The target was the Lin1244/Lin1753-like N-terminal domain-containing protein.

Target sequence: MPTREETTAAQEPMAFFSHDSNASQDVKCQRLIHRRGYDGYGRWWRLCEYLAATKGHRIAFETEEDALILAGVLGFGQSGAFDEYMAIEDCKSFVEELLDIGLLERDPDGFLTNFRMLKNALYFGRQRANGRKGGRPRKNQKNNDSAGQEV

Starting minibinder sequence: SSVPDGMLTNDEIAEVAAEEISDIIQYYPVLFGRKLTTKQKRAMIRAMVKDVALEYNGGKAEGGEPLTEEILQEIIDAALAEVDAQ

Modelled complex:
């Protein structure tokens, strides 16, 4: 059973970059690039940064306001004259595409997330919590404690 | 025949999916303050099964067969049983 320290650490902001080589995401990323080009791929990694930096690593996406906020995060509507309606619709379309591809999922509460990111957050959160309690961490924990290297 | 290397059986898909999702299901109530229903567990497992099938089998079931809803539900049943056995 996880401790309170482990669950607190798992919810803390994290860097997501260490997971580019995941074979399952490589296939889905190639689908994204095929369908949306490298602009879509860039927005996907911006979304990953946003999820990783958000406490709990999940975001609400139910209301027009939710879509407007995420559209801003992902850079929709940034060129030329701003069109709020188009930014929202472009963001919704992109989220639907990510859900269809399987890069993005809905959790049991309806929040947008990525389960592989949550799994990694749990793993690294446990390592950080255990390193805080104990003396010298395992070799791998020491590398994880210098997490700035993952950025 | 030229069977693709690394293709999984349906039981192996279930096993891998269960291994991948088990910690998230176990930690979910503590992280987010609500118990998961069987339906919610199945929804999470469904996403992971499709992910594993894509990664190893090109989105197909064992033997290159279409991953039909019927087969998908059988794999989900097996994966849920493994998750619940932990």
């Amino acid at each position: 059973m996880p401790t309170r320290e482990e669950t607190t650490a798992a919810q803390e902001p994290m860097a997501f970059f260490s997971h580019d080589s995941n074979a399952s995401q490589d296939v889905k990323c190639q689908r994204l690039i095929h369908r949306r080009g490298y602009d879509g791929y860039g927005r996907w990694w911006r979304l990953c940064e946003y999820l990783a930096a958000t406490k709990g690593h999940r975001i609400a996406f139910e209301t027009e306001e939710d879509a407007l906020i995420l559209a801003g995060v992902l850079g929709f509507g940034q060129s030329g004259a701003f069109d709020e309606y188009m930014a929202i619709e472009d963001c919704k379309s992109f989220v639907e595409e990510l859900l269809d591809i399987g890069l993005l999922e809905r959790d049991p509460d309806g929040f947008l997330t990525n389960f592989r990111m949550l799994k990694n957050a749990l793993y690294f959160g446990r390592q950080r919590a255990n390193g805080r309690k104990g003396g010298r961490p395992r070799k791998n924990q020491k590398n994880n404690d210098s997490a700035g290297q993952e950025v | 025949s030229s069977v693709p290397d690394g293709m999984l059986t349906n039981d192996e898909i279930a096993e891998v999916a269960a291994e991948e999702i088990s910690d998230i299901i176990q930690y979910y109530p503590v992280l987010f303050g609500r118990k998961l229903t069987t339906k919610q567990k199945r929804a999470m497992i469904r996403a992971m099964v499709k992910d594993v099938a894509l990664e190893y089998n090109g989105g197909k079931a064992e033997g290159g067969e279409p991953l039909t809803e019927e087969i998908l539900q059988e794999i989900i049943d097996a994966a849920l049983a493994e998750v619940d056995a932990q």

Every structure and every verdict on binding here came from a computed prediction, not a measurement.

The first step was Y28F, in the binder's first helix. The tyrosine lay against target D107 and P108 and made hydrogen bonds to target R58, D107 and D109. The substitution was predicted to impair binding, so the starting design remained the baseline, the best design so far. Phenylalanine rested against target D107, P108 and D109 but made none of the hydrogen bonds. The two side chains differ only by a hydroxyl, which probably suited this polar patch.

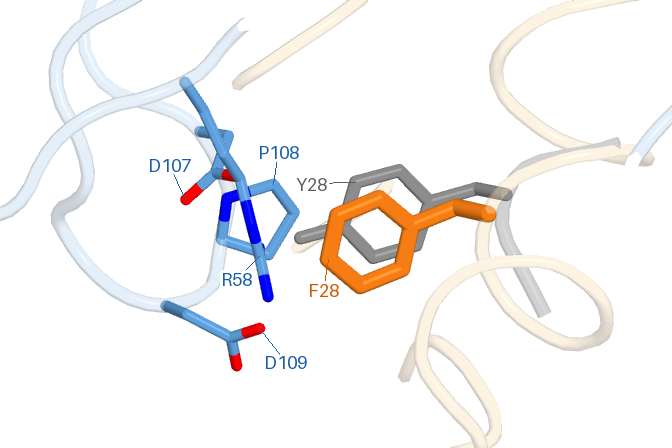
Y28F beside target R58, D107, P108 and D109, with the old side chain in gray, the new one in orange and target residues in blue. In every panel, a dashed line is a polar contact in that particular model; the discussion ignores those that don't recur across predictions.

Next came M48E, in the second helix, where the methionine only grazed target F115 and R116. It was predicted to be harmless but no help, and was not kept. The glutamate found no lasting partner, and binder E55 lost its salt bridge to target R116. The methionine may have contributed too little to be missed.

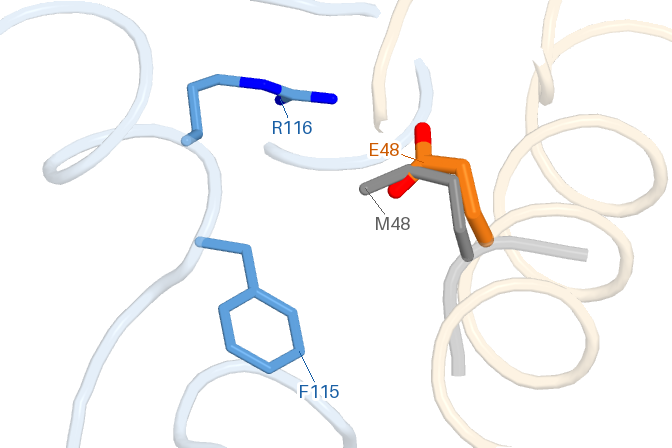
M48E with target F115 and R116.

Farther along that helix, E55N replaced a glutamate that touched target S24 and formed a salt bridge with target R116. The variant was a poorer predicted binder than the baseline. Asparagine only brushed R116, although binder D51 gained packing against target K28. A shorter, neutral side chain probably could not stand in for an acid reaching toward arginine.

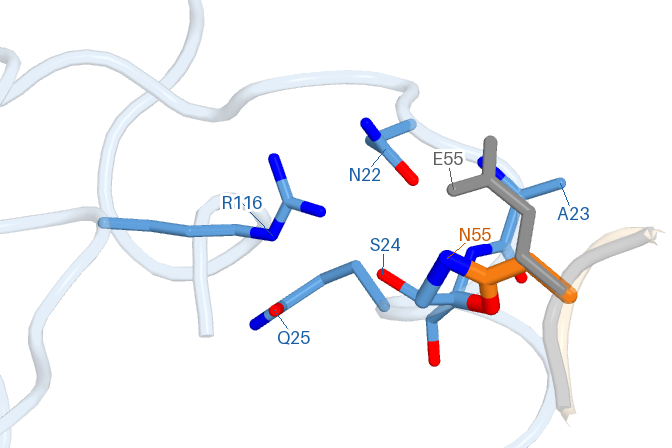
E55N near target N22, A23, S24, Q25 and R116.

E20R reversed a charge in the first helix, where the glutamate formed a salt bridge with target K119. This design was predicted to bind more weakly and was set aside. The arginine had a backbone hydrogen bond with K119 in place of the salt bridge, and the bridge from binder E55 to target R116 also disappeared. Putting a positive charge beside a lysine was the likely cost.

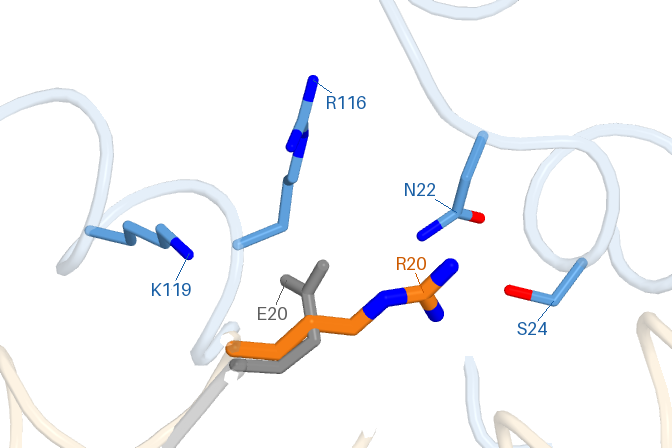
E20R among target N22, S24, R116 and K119.

Toward the end of the first helix, L31V shortened a leucine that sat against target T7, Q11 and L122 and shared a backbone hydrogen bond with Q11. It was predicted to improve binding, and the variant became the baseline.

Valine kept only the packing against target T7 and Q11, while contacts shifted around it. Binder E20 gained a backbone hydrogen bond with target K119, binder Q26 met target P2, and binder Y27 met target L118. In exchange, Y27 gave up target P2 and a hydrogen bond to target R126, and binder Y28 lost its hydrogen bond to target R58. The smaller side chain may have let the helix settle more comfortably, though no single contact explained the gain.

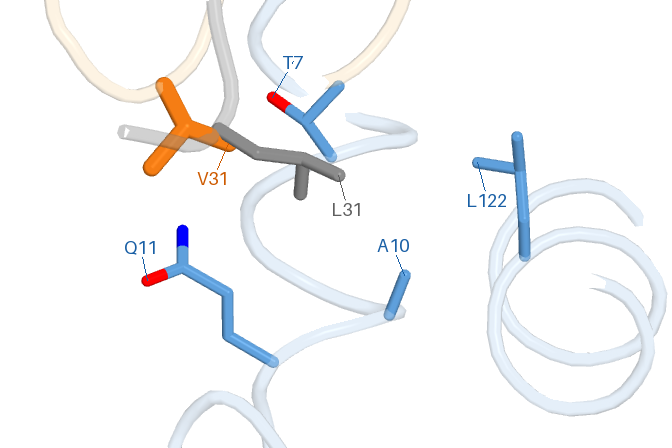
L31V with target T7, A10, Q11 and L122.

With V31 in place, the next step was Q40S in the second helix. The glutamine leaned on target P108 and hydrogen-bonded to its backbone. The substitution was predicted to be harmful and was dropped. Serine still touched the proline but lacked the hydrogen bond, probably for want of reach. Binder Y28 gained a hydrogen bond to target D107, but binder E20 lost its backbone bond with target K119, and binder Y27 left target L118.

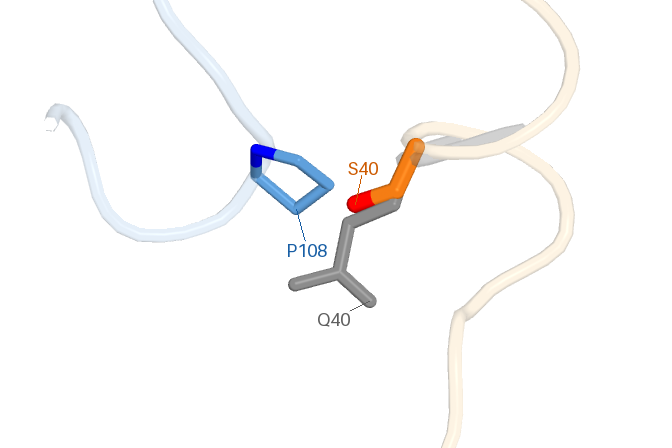
Q40S next to target P108.

L36M altered the loop between the binder's first two helices, where the leucine also rested on target P108. The result was a poorer predicted binder. Methionine touched the same proline, so the contacts did not explain the difference. Perhaps branched leucine filled the space better than a flexible, unbranched chain.

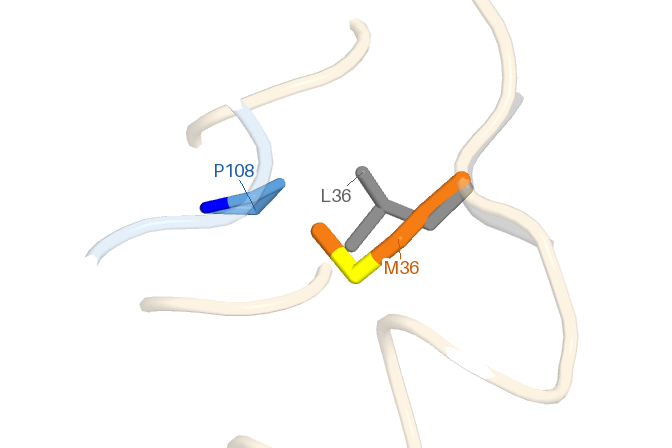
L36M beside target P108.

L36P exchanged that same leucine, lying against target P108, for proline. This was predicted to impair binding severely. The binder could not be placed on the target with confidence, leaving no contacts to interpret. Proline restricts the backbone and lacks an amide hydrogen, so it may have distorted the loop.

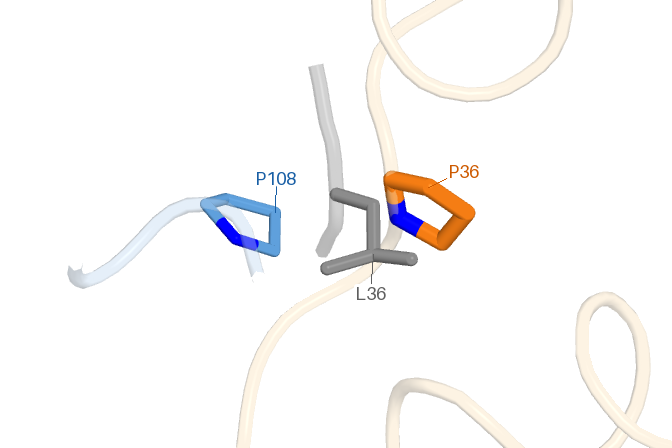
L36P, shown with target P108.

L36Q put a polar amide where the leucine met target P108. The variant was predicted to bind far more weakly, and the baseline kept L36. Glutamine still reached the proline, but binder E20 lost its backbone hydrogen bond with target K119, and binder Y27 lost touch with target L118. Taken together, the substitutions here suggested that both leucine's shape and its hydrophobicity mattered.

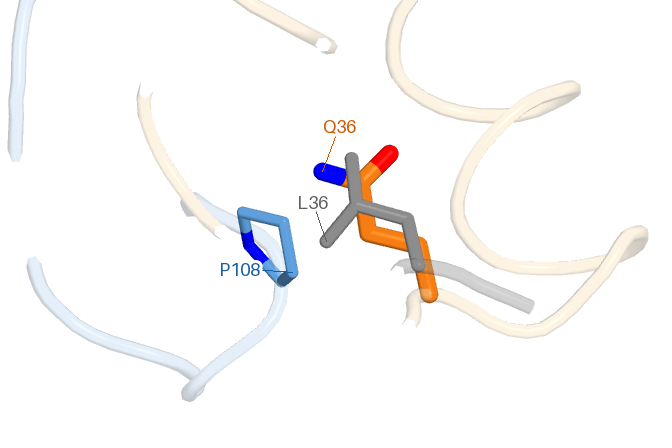
L36Q alongside target P108.

At the end of the first helix, F32L replaced a phenylalanine that lay against target R58. It was predicted to be helpful and joined L31V in the baseline. Leucine settled on target P108 instead, joining binder Y28, L36, Q40 and M44 around that residue. A proline ring offers a nonpolar surface, here between two aspartates, and leucine probably fitted it better than phenylalanine had fitted the arginine.

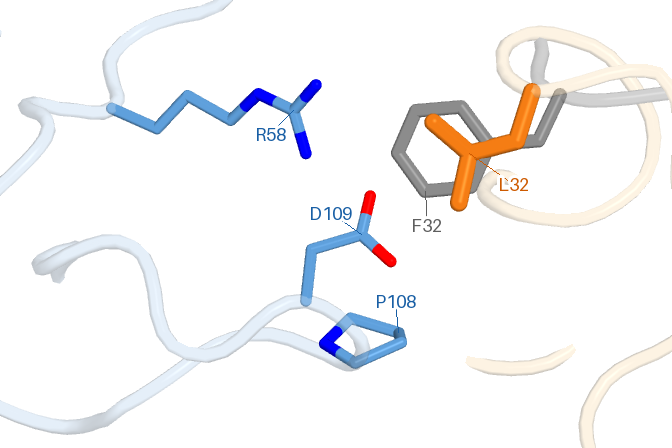
F32L with target R58, P108 and D109.

Q40S was then tried on this new baseline, in which the glutamine still touched target P108 and bonded to its backbone. This time it was predicted to be harmless, though with no gain it was not adopted. Serine again kept the packing without the hydrogen bond, and binder D23 lost a contact it had with target L122. Possibly L32's hold on the proline made the bond less important, an example of how one substitution's effect can depend on another.

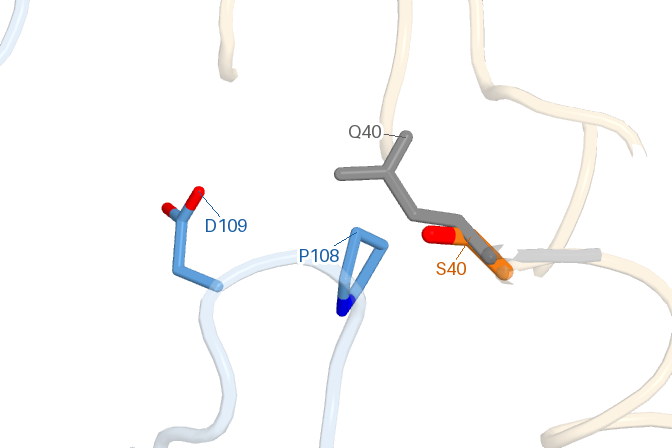
Q40S near target P108 and D109.

Y28F also returned in the new setting. By now the tyrosine lay against target D107, P108 and L118, without its original hydrogen bonds. The substitution was again predicted to impair binding. Phenylalanine kept that packing, and binder Y27 gained a hydrogen bond to the backbone of target G56. However, binder E20 lost its backbone bond with target K119, and binder D23 lost both its contact with target L122 and its salt bridge to target R126. The hydroxyl may have helped position the helix, although the local contacts did not show how.

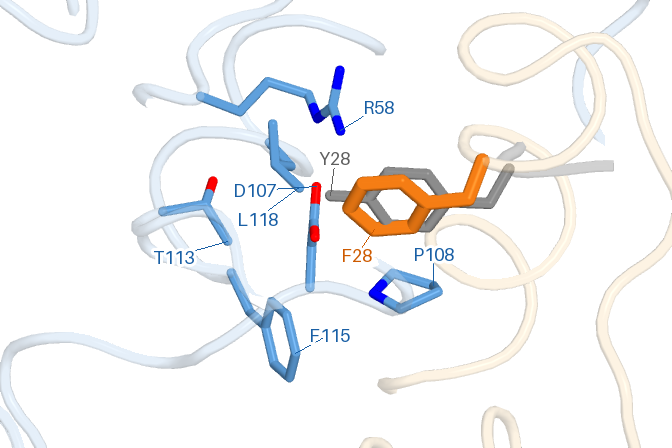
Y28F among target R58, D107, P108, T113, F115 and L118.

L32V trimmed the binder leucine that sat on target P108. The design was predicted to bind more weakly, so L32 stayed. Valine no longer packed against the proline and only skimmed target R58 and D109. It was probably too short here, even though the same exchange had been favored one position earlier.

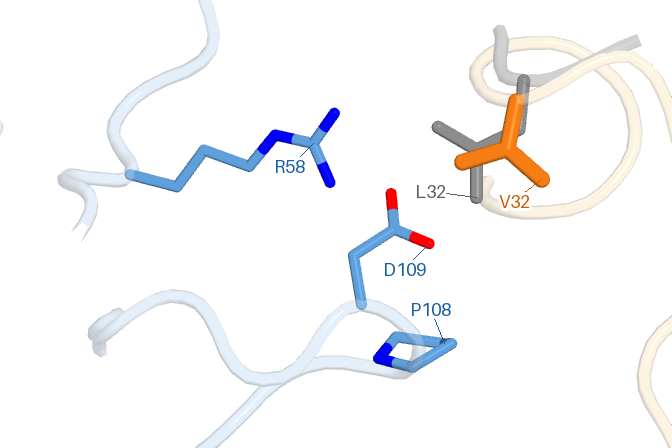
L32V with target R58, P108 and D109.

Y28M put a flexible chain in place of the ring that touched target D107, P108 and L118. This was predicted to be harmful. Methionine held on to D107 and P108 but not L118. Binder I24 also lost target L118, and binder V31 lost target T7. Hydrophobicity alone seemed unable to replace tyrosine's broad ring and polar tip.

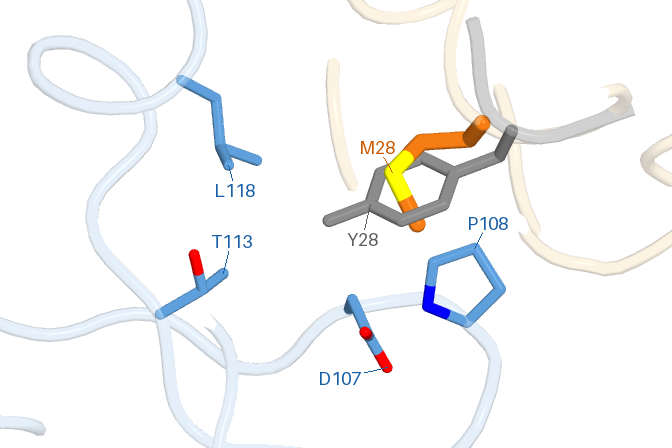
Y28M beside target D107, P108, T113 and L118.

Y27I changed the neighboring binder tyrosine, which stretched across target T7, Q11 and L122. The variant was a much poorer predicted binder and was discarded. Isoleucine reached only L122. Binder Q26 lost its hydrogen bond to the backbone of target M1, and binder V31 parted from target T7. The large ring probably bridged two target helices and helped hold the target's N-terminal stretch against the binder.

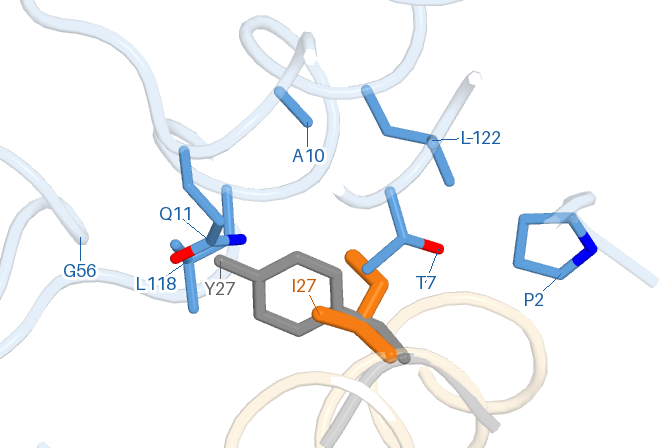
Y27I among target P2, T7, A10, Q11, G56, L118 and L122.

Y28E introduced an acid where the tyrosine met target D107, P108 and L118. It was predicted to be very harmful, and no reliable arrangement of the complex emerged. There were no contacts to confirm a cause, but losing the ring while adding negative charge near target D107 and D109 was a plausible one.

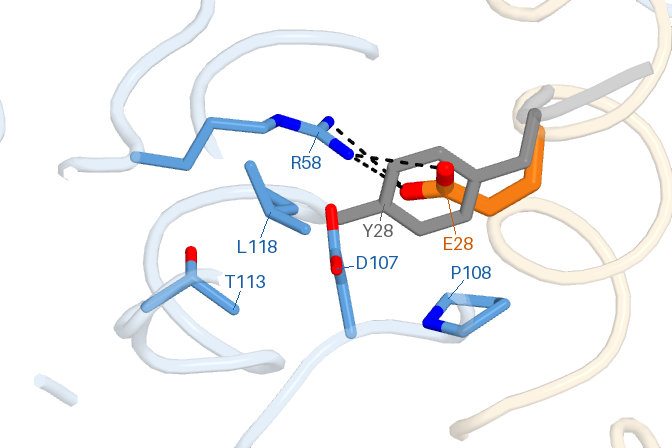
Y28E, shown with target R58, D107, P108, T113 and L118.

K60R exchanged one positive residue for another in a binder loop, where the lysine had no persistent contact with the target. The variant was predicted to bind far more weakly, and the baseline stood. Its position on the target was too uncertain to interpret, and the contacts offered no explanation for so large an effect from so conservative a substitution.

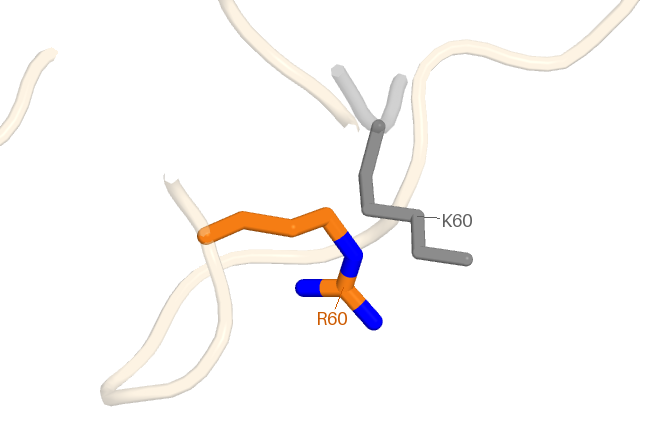
K60R laid onto the baseline's pose, with no target residue close enough to be drawn.

The best design overall was L31V+F32L, a far better predicted binder than the starting sequence, with a confidently modelled interface.

Final sequence: SSVPDGMLTNDEIAEVAAEEISDIIQYYPVVLGRKLTTKQKRAMIRAMVKDVALEYNGGKAEGGEPLTEEILQEIIDAALAEVDAQ

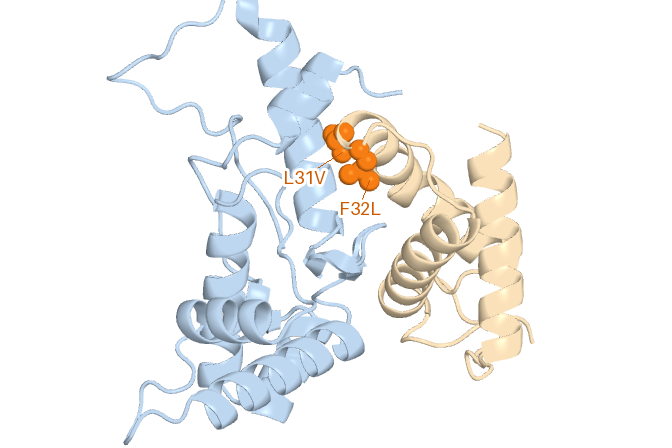
The whole final complex, with the target in pale blue, the binder in pale orange and the side chains changed by L31V+F32L as orange spheres.

The predictions favored a binder whose first helix carried much of the interface with closely fitted side chains. Position 31 did better with a compact valine against target T7 and Q11, while position 32 did best with leucine reaching target P108. Tyrosine was preferred at 27, spanning target T7, Q11 and L122, and at 28, against target D107, P108 and L118. Leucine at 36 helped enclose the target proline, as did glutamine at 40, where serine was tolerated only once L32 was present. Binder I21, I24, M44 and M48 covered target F115, though the first three were never varied and glutamate was tolerated at 48.

Around that core, the modelled interface paired binder acids with target bases: E20 with K119, D23 with R126 and D51 with K28. Of these, only E20 was tested. Glutamate was also preferred to asparagine at binder position 55, although it had no steady contact in the final complex. The predictions argued against reversing the charge at 20, giving up either interface tyrosine, shortening L32, replacing L36 or putting arginine at 60. Near target P108, they were least forgiving of an acid at binder position 28 and of proline or glutamine at 36.